User: This site on a DUF167 domain-containing protein from Rhodobacterales is rich in lysine, arginine and exposed loop backbone, all comfortable in water. How does a minibinder compete for such a polar surface?

The target sequence: METGDTITVKVTPKASRARIAEGAEGGLHVYVTVAPENGRANAEVQKALAKHLGLPKTALKLIRGEKSREKTFQRV

The starting binder, 92 residues long: SERVRRRLREHRDRIAELVRAGGTSEDAEILADDALEAASSGSPRAERRYAAKLARVRSELSAEVLRLLADMYRLARSSGERWSLSDLDDNF

Predicted complex (target, then binder):
């Protein structure tokens, strides 16, 4: 993933543990343990996605979907 | 429908509880998402992917998880709506 690239993921909160899985259509499903309130899911998704991509957390910025099940991050 | 969403959420939550307790494979939660996609997307690829993964890990799943997965598949398919686990919670 190069600087400027974006990636859109589907988010499931309250999972037993944090993980990422690929759906049948190739999209990423991100599972996080936190409840989906007060932006807590956003931080956990950023952390999990950065780890999955081999990037520091600060390299990903949420650009769409702050309150949505579908979130888009951009590598900065 | 909201009634279908509530029932699917209850099943998802029970599966997560069983995984946390250590009585079944950690793959169960991903399988639940795969089951919903297979049941409700109309995609033969999704159905084959779910069937293959289920067959591969079946011996590591508790009987309760197997029943919950089957119920979720049936509920999603009969609803006529597209479902994923991300659709089951009310807010983010």
């Amino acid at each position: 993933m190069e600087t400027g690239d974006t990636i859109t993921v589907k988010v499931t909160p309250k999972a037993s543990r944090a993980r990422i899985a690929e759906g049948a259509e190739g999209g990423l499903h991100v599972y996080v343990t936190v409840a989906p309130e007060n932006g807590r899911a956003n931080a956990e998704v950023q952390k999990a996605l950065a780890k999955h991509l081999g990037l520091p957390k600060t390299a990903l910025k949420l650009i769409r979907g702050e309150k949505s099940r579908e979130k888009t991050f951009q590598r900065v | 429908s909201e009634r279908v969403r509530r029932r699917l959420r209850e099943h998802r939550d029970r599966i997560a509880e069983l995984v946390r307790a250590g009585g079944t494979s950690e793959d169960a939660e991903i399988l639940a998402d795969d089951a919903l996609e297979a049941a409700s997307s109309g995609s033969p690829r999704a159905e084959r992917r779910y069937a293959a993964k289920l067959a591969r890990v079946r011996s590591e799943l508790s009987a309760e998880v197997l029943r919950l997965l089957a119920d979720m598949y049936r509920l999603a398919r009969s609803s006529g709506e597209r479902w994923s686990l991300s659709d089951l919670d009310d807010n983010f």

Reply: It has to replace the displaced water with well-placed partners. Here binder helix 2 lies across target Ser16, Arg17, Arg19 and Tyr31, helices 1 and 3 add flanking contacts, and the C-terminal loop reaches target Pro13 and Arg69. All structures and binding outcomes here are predicted rather than measured. Each design mutates the best binder so far, called the parent sequence.

User: What happens with L85E and D90Y? In the binder's terminal loop, Leu85 rests against target Thr12, and Asp90 grazes target Arg69.

Reply: Predicted binding is greatly reduced, and no reliable binding arrangement emerges. Putting a charge at a nonpolar contact may be costly, but so may losing an acid near arginine.

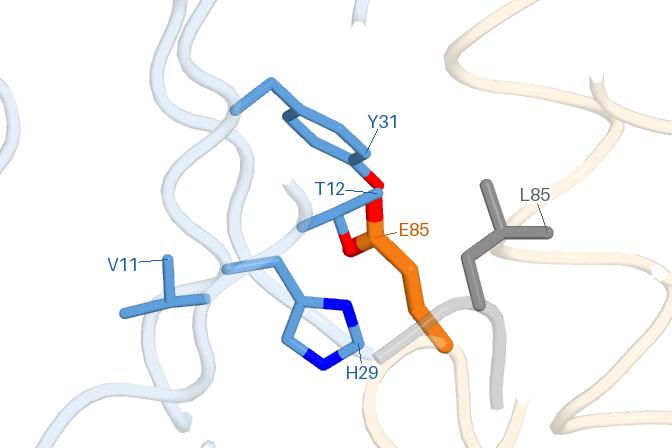
L85E is overlaid on the parent pose near target Thr12 and Tyr31, with the old side chain gray, the new one orange and target residues blue. Here and below, any dashes link polar atoms that lie close in one sampled model; the text goes by what most predictions agree on, which may be fewer bonds.

User: What about E26D with S86D? Binder Glu26, in helix 2, forms a salt bridge with target Arg17 and a backbone hydrogen bond to target Arg19. The backbone of binder Ser86, in the loop, bonds to target Arg69.

Reply: The pair sharply reduces predicted binding, leaving the binder's placement uncertain. Extra negative charge does not automatically suit a basic site, though either mutation could be responsible.

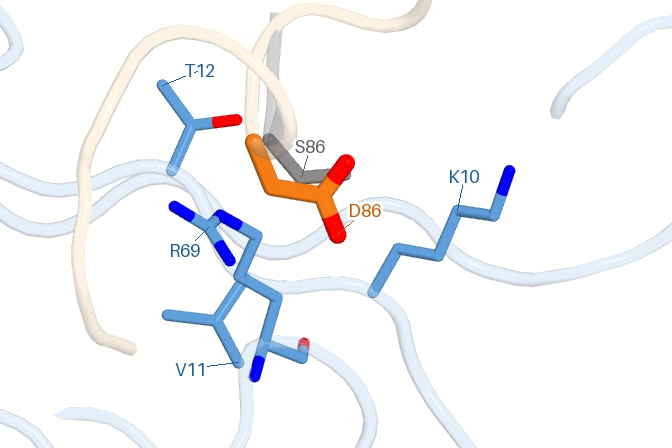
S86D is superimposed on the parent pose beside target Lys10, Thr12 and Arg69.

User: And D27P with E29L, both in helix 2? Binder Asp27 pairs with target Arg19, while binder Glu29 hydrogen-bonds to the side chain and backbone of target Ser16.

Reply: Predicted binding is much reduced, with no dependable pose. Proline can distort a helix and a leucine side chain cannot accept hydrogen bonds, so both are plausible causes.

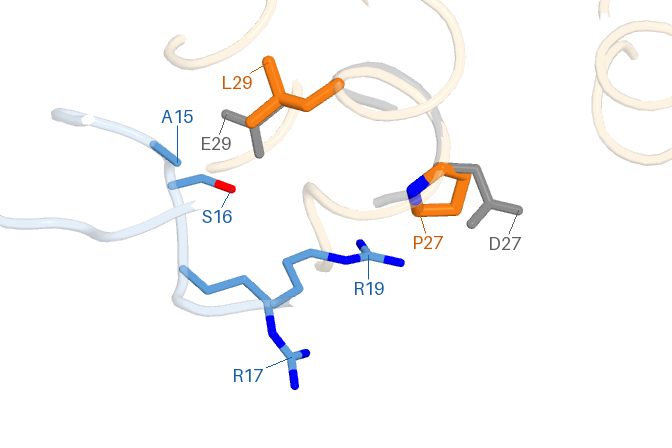
D27P and E29L are laid onto the parent pose near target Ser16, Arg17 and Arg19.

User: How does F92Y fare? The binder's terminal Phe92 nestles among target Val11, Pro13, Pro36, Lys67, Ser68 and Arg69.

Reply: Predicted binding is improved, and this becomes the parent sequence. Binder Tyr92 keeps most of that packing and makes backbone-to-backbone hydrogen bonds with target Gly39 and Lys67. Binder Asp13 gains a salt bridge to target Lys14, although binder Ser86 and Asp89 lose their backbone bonds to target Arg69. The benefit may come from the loop resettling more than from the added hydroxyl itself.

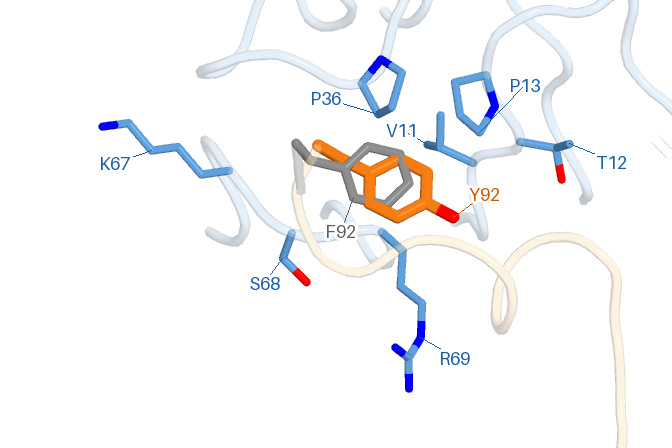
F92Y is shown among target Val11, Pro13, Lys67 and Arg69.

User: Suppose I30F comes with Y92M. Binder Ile30, in helix 2, lies against target Arg19, Ala21 and Tyr31, and binder Tyr92 has the contacts just described.

Reply: That design has greatly reduced predicted binding and no well-defined complex. Phenylalanine may crowd the helix contact, or flexible methionine may be a poor substitute for a flat ring.

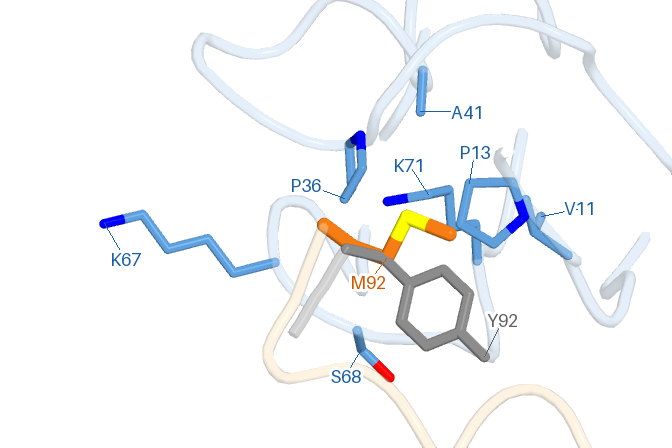
Y92M appears with target Val11, Pro13, Pro36 and Lys67.

User: What does E29T do alone? Binder Glu29 touches target Ala15 as well as bonding to target Ser16.

Reply: It reduces predicted binding severely, and the pose becomes unreliable. Threonine is polar, but probably too short to reach the same partners. It also lacks the charge and is less suited to a helix.

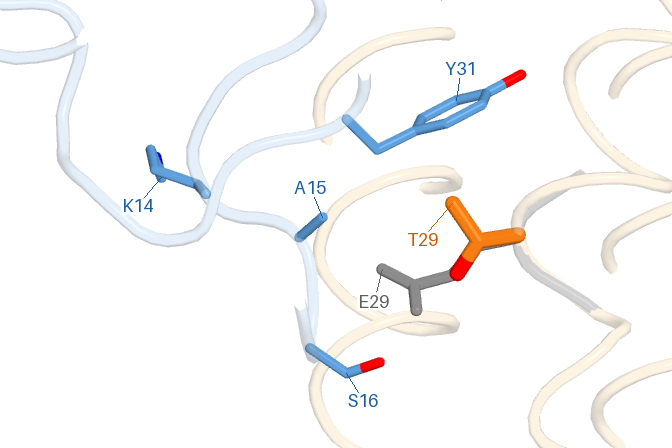
E29T is overlaid on the parent pose by target Lys14, Ala15 and Ser16.

User: And E29D with S86F? Binder Glu29 bonds to target Ser16, and binder Ser86 now leans on target Lys10 and Arg69.

Reply: Predicted binding is strongly reduced, without a trustworthy placement. Aspartate keeps the charge but is a carbon shorter, which fits a need for reach. The bulky phenylalanine could also be responsible.

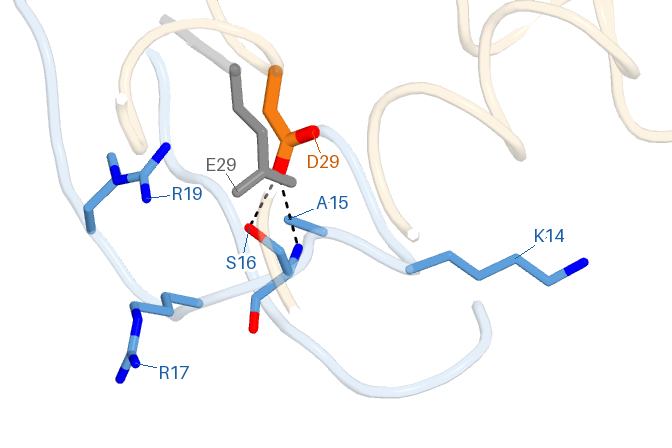
E29D is shown near target Ser16, Arg17 and Arg19.

User: What about R12I and R49K? Binder Arg12, in helix 1, sits near the like charge of target Lys14. Binder Arg49, in helix 3, bonds to the backbone of target Glu22 and touches target Gly23 and Ala24.

Reply: Together they reduce predicted binding by a wide margin, and the arrangement is uncertain. Any relief of repulsion may be outweighed by losing Arg49's broad, hydrogen-bonding guanidinium group, but neither mutation is isolated.

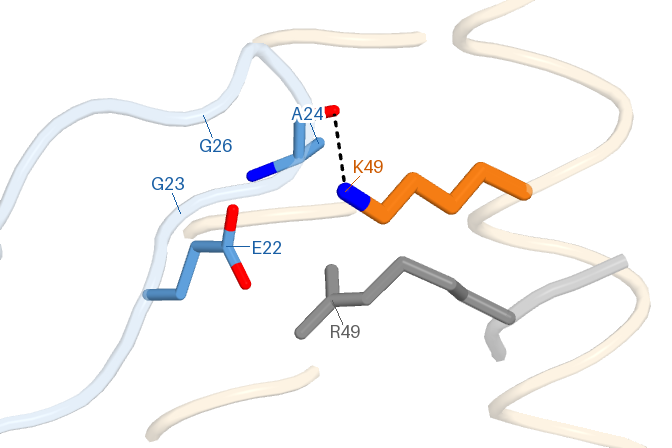
R49K appears beside target Glu22, Gly23 and Ala24.

User: How about L85M alone, where binder Leu85 meets target Thr12?

Reply: Predicted binding is greatly reduced, with no convincing pose. Both side chains are nonpolar, so leucine's branched shape may matter, although this modest contact hardly explains so large an effect.

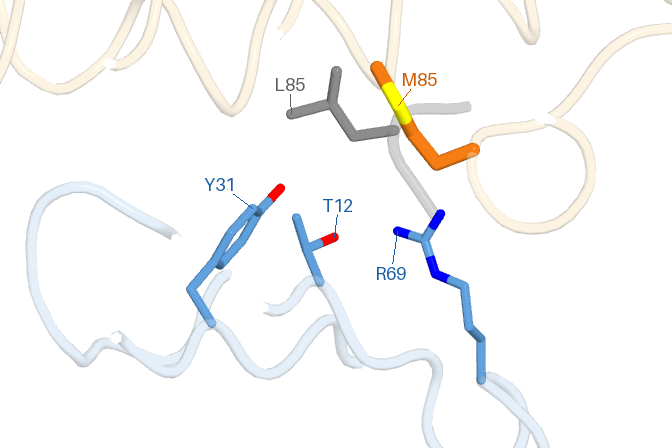
L85M is shown with target Thr12, Tyr31 and Arg69.

User: And D89L? Binder Asp89, in the loop, lies against target Pro36.

Reply: Predicted binding is reduced, and the binder cannot be placed with confidence. Leucine might seem a natural partner for proline, but an acid probably suits the basic surroundings better.

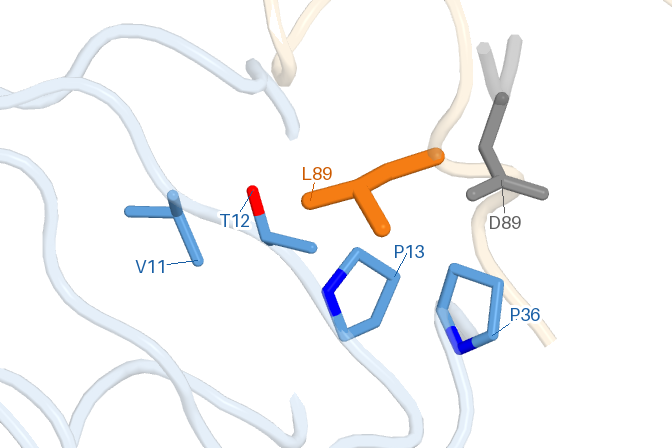
D89L is superimposed on the parent pose near target Pro13 and Pro36.

User: What if E26N comes with Y92S? Binder Glu26 has its salt bridge to target Arg17, and binder Tyr92 sits against target Val11, Pro13, Ser68 and Arg69.

Reply: Predicted binding is greatly reduced, and no clear pose remains. Asparagine cannot form a salt bridge and serine offers little of a ring's packing surface, so either loss could account for it.

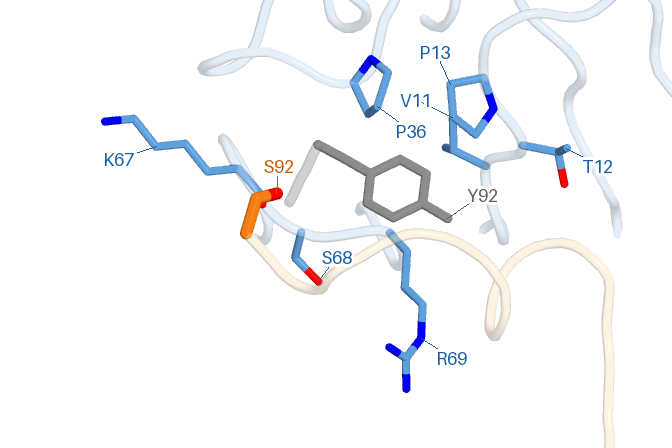
Y92S is laid onto the parent pose among target Val11, Pro13, Ser68 and Arg69.

User: What comes of A16F with E26D? Binder Ala16, in helix 1, only brushes target Lys14 and Ser16, while binder Glu26 pairs with target Arg17.

Reply: Predicted binding is greatly improved, and both mutations join Tyr92 in the parent sequence. Binder Phe16 covers target Thr12, Lys14 and Ala15, and binder Asp26 forms salt bridges with target Arg17 and Arg19. Binder Glu29 also pairs with that Arg19, and binder Asp34 bonds to the backbone of target Ala24, while binder Asp13 loses its salt bridge.

The ring plausibly fills space that alanine leaves empty, while the shorter acid fits the arginines. The credit cannot be divided, but the earlier result with S86D shows how differently a design with E26D can fare in another context.

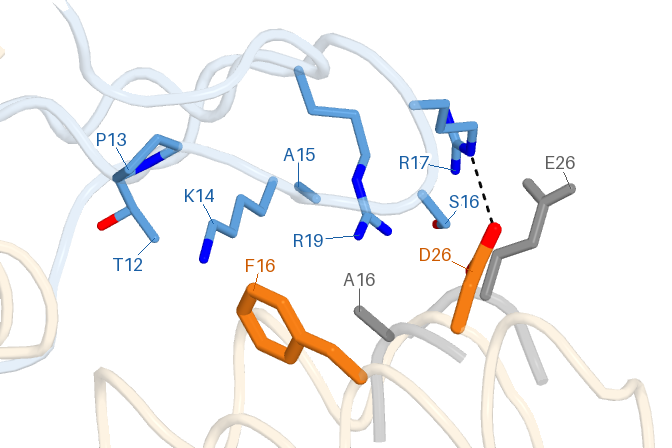
A16F and E26D are shown with target Thr12, Lys14, Ala15, Arg17 and Arg19.

User: How do F16L and K53Y fare? Binder Phe16 lies over target Thr12, Lys14 and Ala15, and binder Lys53, in helix 3, bonds to the backbone of target Glu22.

Reply: They reduce predicted binding sharply, leaving the complex poorly defined. Leucine may cover too little surface, or tyrosine may fail to replace lysine's hydrogen bond.

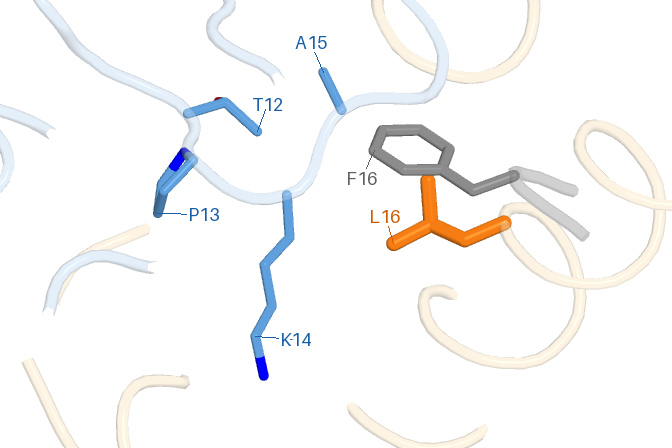
F16L appears beside target Thr12, Pro13, Lys14 and Ala15.

User: And F16Y with S41H? Binder Phe16 has those same contacts, and binder Ser41, in helix 2, touches target Glu25.

Reply: Predicted binding is much reduced. Binder His41 still meets target Glu25, but binder Tyr16 only skims target Thr12, Pro13 and Lys14. Binder Arg20 loses its bond to the backbone of that Lys14, although salt bridges appear elsewhere. The hydroxyl may keep the ring from settling against the target, though the histidine could contribute too.

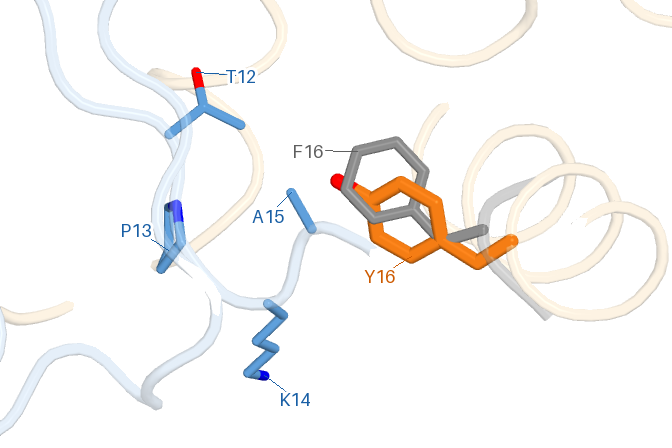
F16Y is shown near target Thr12, Pro13 and Lys14.

User: What about R12Y with Y92F? Binder Arg12 now has no consistent partner on the target, and binder Tyr92 rests on target Val11, Pro13, Ser68 and Arg69.

Reply: Predicted binding is improved, and both enter the parent sequence. Binder Tyr12 hydrogen-bonds to target Arg69, and the restored Phe92 fits among target Pro13, Pro36, Lys67, Ser68 and Arg69. Binder Asp26 gains a bond to target Ser16, while binder Phe16 loses contact with target Lys14 and Ala15.

Trading a positive charge for a hydrogen bond plausibly suits this basic surface. The mutations are not separated, however, and tyrosine is favored at binder position 92 in the earlier context.

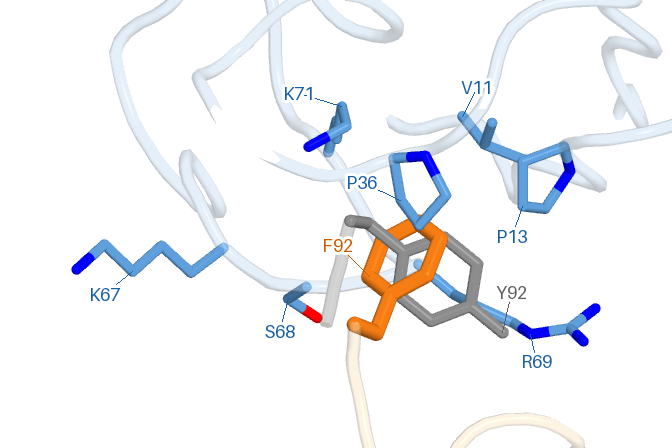
Y92F appears among target Pro13, Pro36, Lys67, Ser68 and Arg69.

User: Suppose D26K comes with E29Y. Binder Asp26 pairs with target Arg17, binder Glu29 pairs with target Arg19, and both bond to target Ser16.

Reply: That greatly reduces predicted binding, with no reliable placement. Both acids disappear and a positive charge arrives beside the arginines, which probably breaks up the polar network.

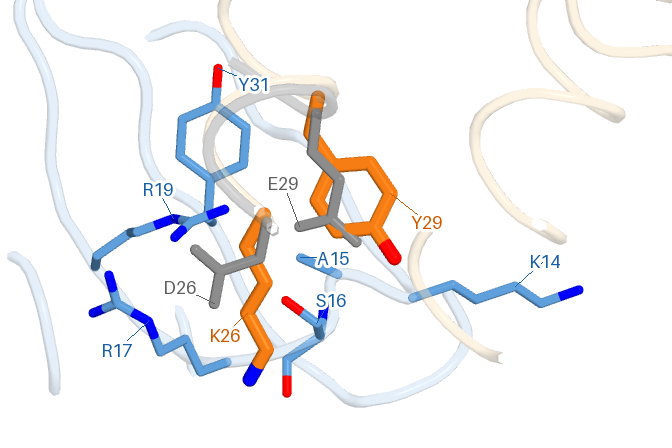
D26K and E29Y are overlaid on the parent pose by target Ser16, Arg17 and Arg19.

User: What do H11I and L85E do? Binder His11, in helix 1, makes no lasting contact with the target, and binder Leu85 now leans on target Arg69.

Reply: Predicted binding is reduced. Binder Ile11 remains without a partner, and binder Glu85 touches target Arg69 without forming a salt bridge. Binder Arg82 gains one with target Glu25, but hydrogen bonds from binder Asp26 to target Ser16 and from binder Glu37 to target Ala24 vanish. Either mutation may shift how the binder sits.

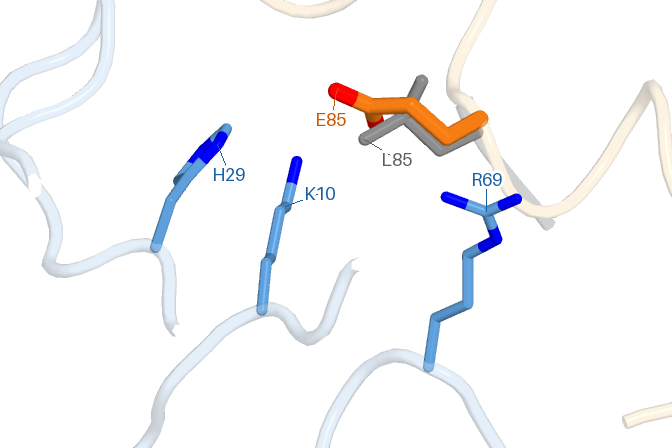
L85E is shown with target Lys10, His29 and Arg69.

User: And D90Y alone? Binder Asp90, in the loop, has no regular contact with the target in this parent sequence.

Reply: The result is reduced predicted binding. Binder Tyr90 finds no stable partner either, and binder Asp26 loses its bond to target Ser16. Lost negative charge or an altered loop shape might matter, but the contacts offer little explanation.

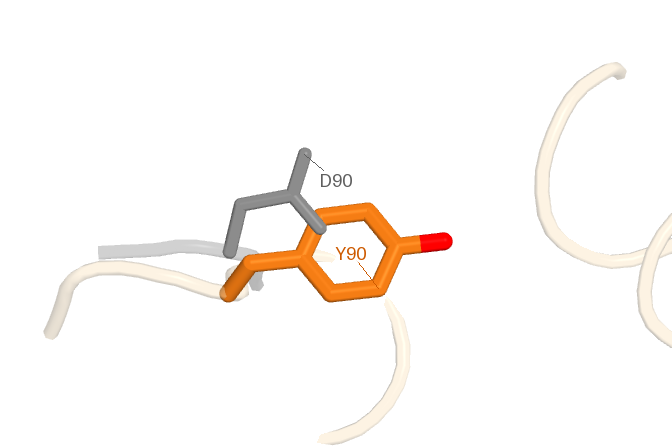
D90Y is shown with no target residue near enough to draw.

User: What about H11I and D90Y together, when neither binder His11 nor Asp90 consistently touches the target?

Reply: The combination reduces predicted binding. Neither new side chain engages the target steadily, so direct contacts do not explain the result.

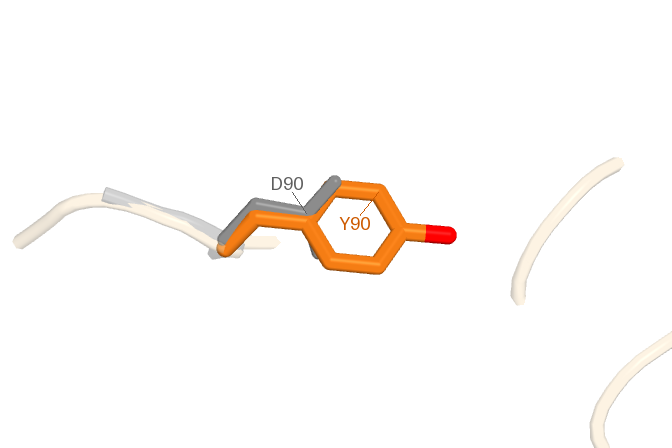
D90Y appears in close-up, with no target residue within drawing range.

User: Which design is best overall?

Reply: It is the one carrying R12Y, A16F and E26D, with binder position 92 back to phenylalanine. Its predicted binding is greatly improved over the start, and its interface is modelled with confidence.

The final sequence: SERVRRRLREHYDRIFELVRAGGTSDDAEILADDALEAASSGSPRAERRYAAKLARVRSELSAEVLRLLADMYRLARSSGERWSLSDLDDNF

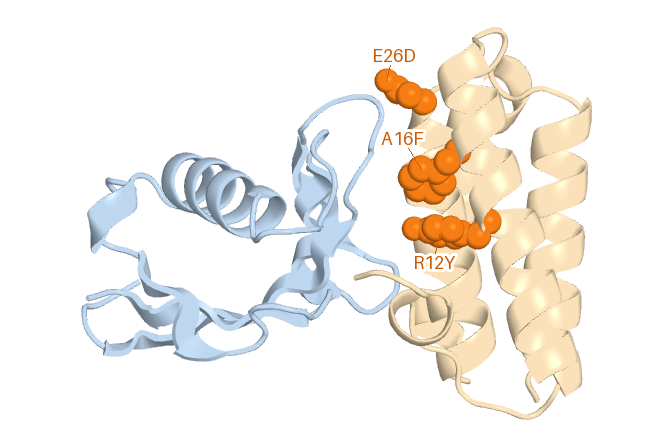
The whole final complex has the target pale blue and the binder pale orange, with the side chains changed by R12Y, A16F and E26D as orange spheres.

User: So what does this target want from a binder?

Reply: The predictions favor precisely placed acids on binder helix 2: short Asp26 and longer Glu29 against target Ser16, Arg17 and Arg19, with binder Asp33, Asp34 and Glu37 extending the hydrogen bonds. Nonpolar packing comes from binder Ile30 against target Tyr31, binder Phe16 against target Thr12, and an aromatic ring at binder position 92 beside target Pro13. Binder Tyr12, Leu85 and Asp89 gather around target Arg69, while binder Arg49 and Lys53 bond to target backbone at Ala24 and Glu22.

They disfavor replacing binder Glu29 or Leu85 and swapping the loop acids Asp89 or Asp90 for bulky neutral side chains. With less certainty, because the evidence comes from paired mutations, they also disfavor losing the acid at binder position 26, losing the ring at 92, and putting leucine or tyrosine at 16. Shape and reach appear to matter as much as charge.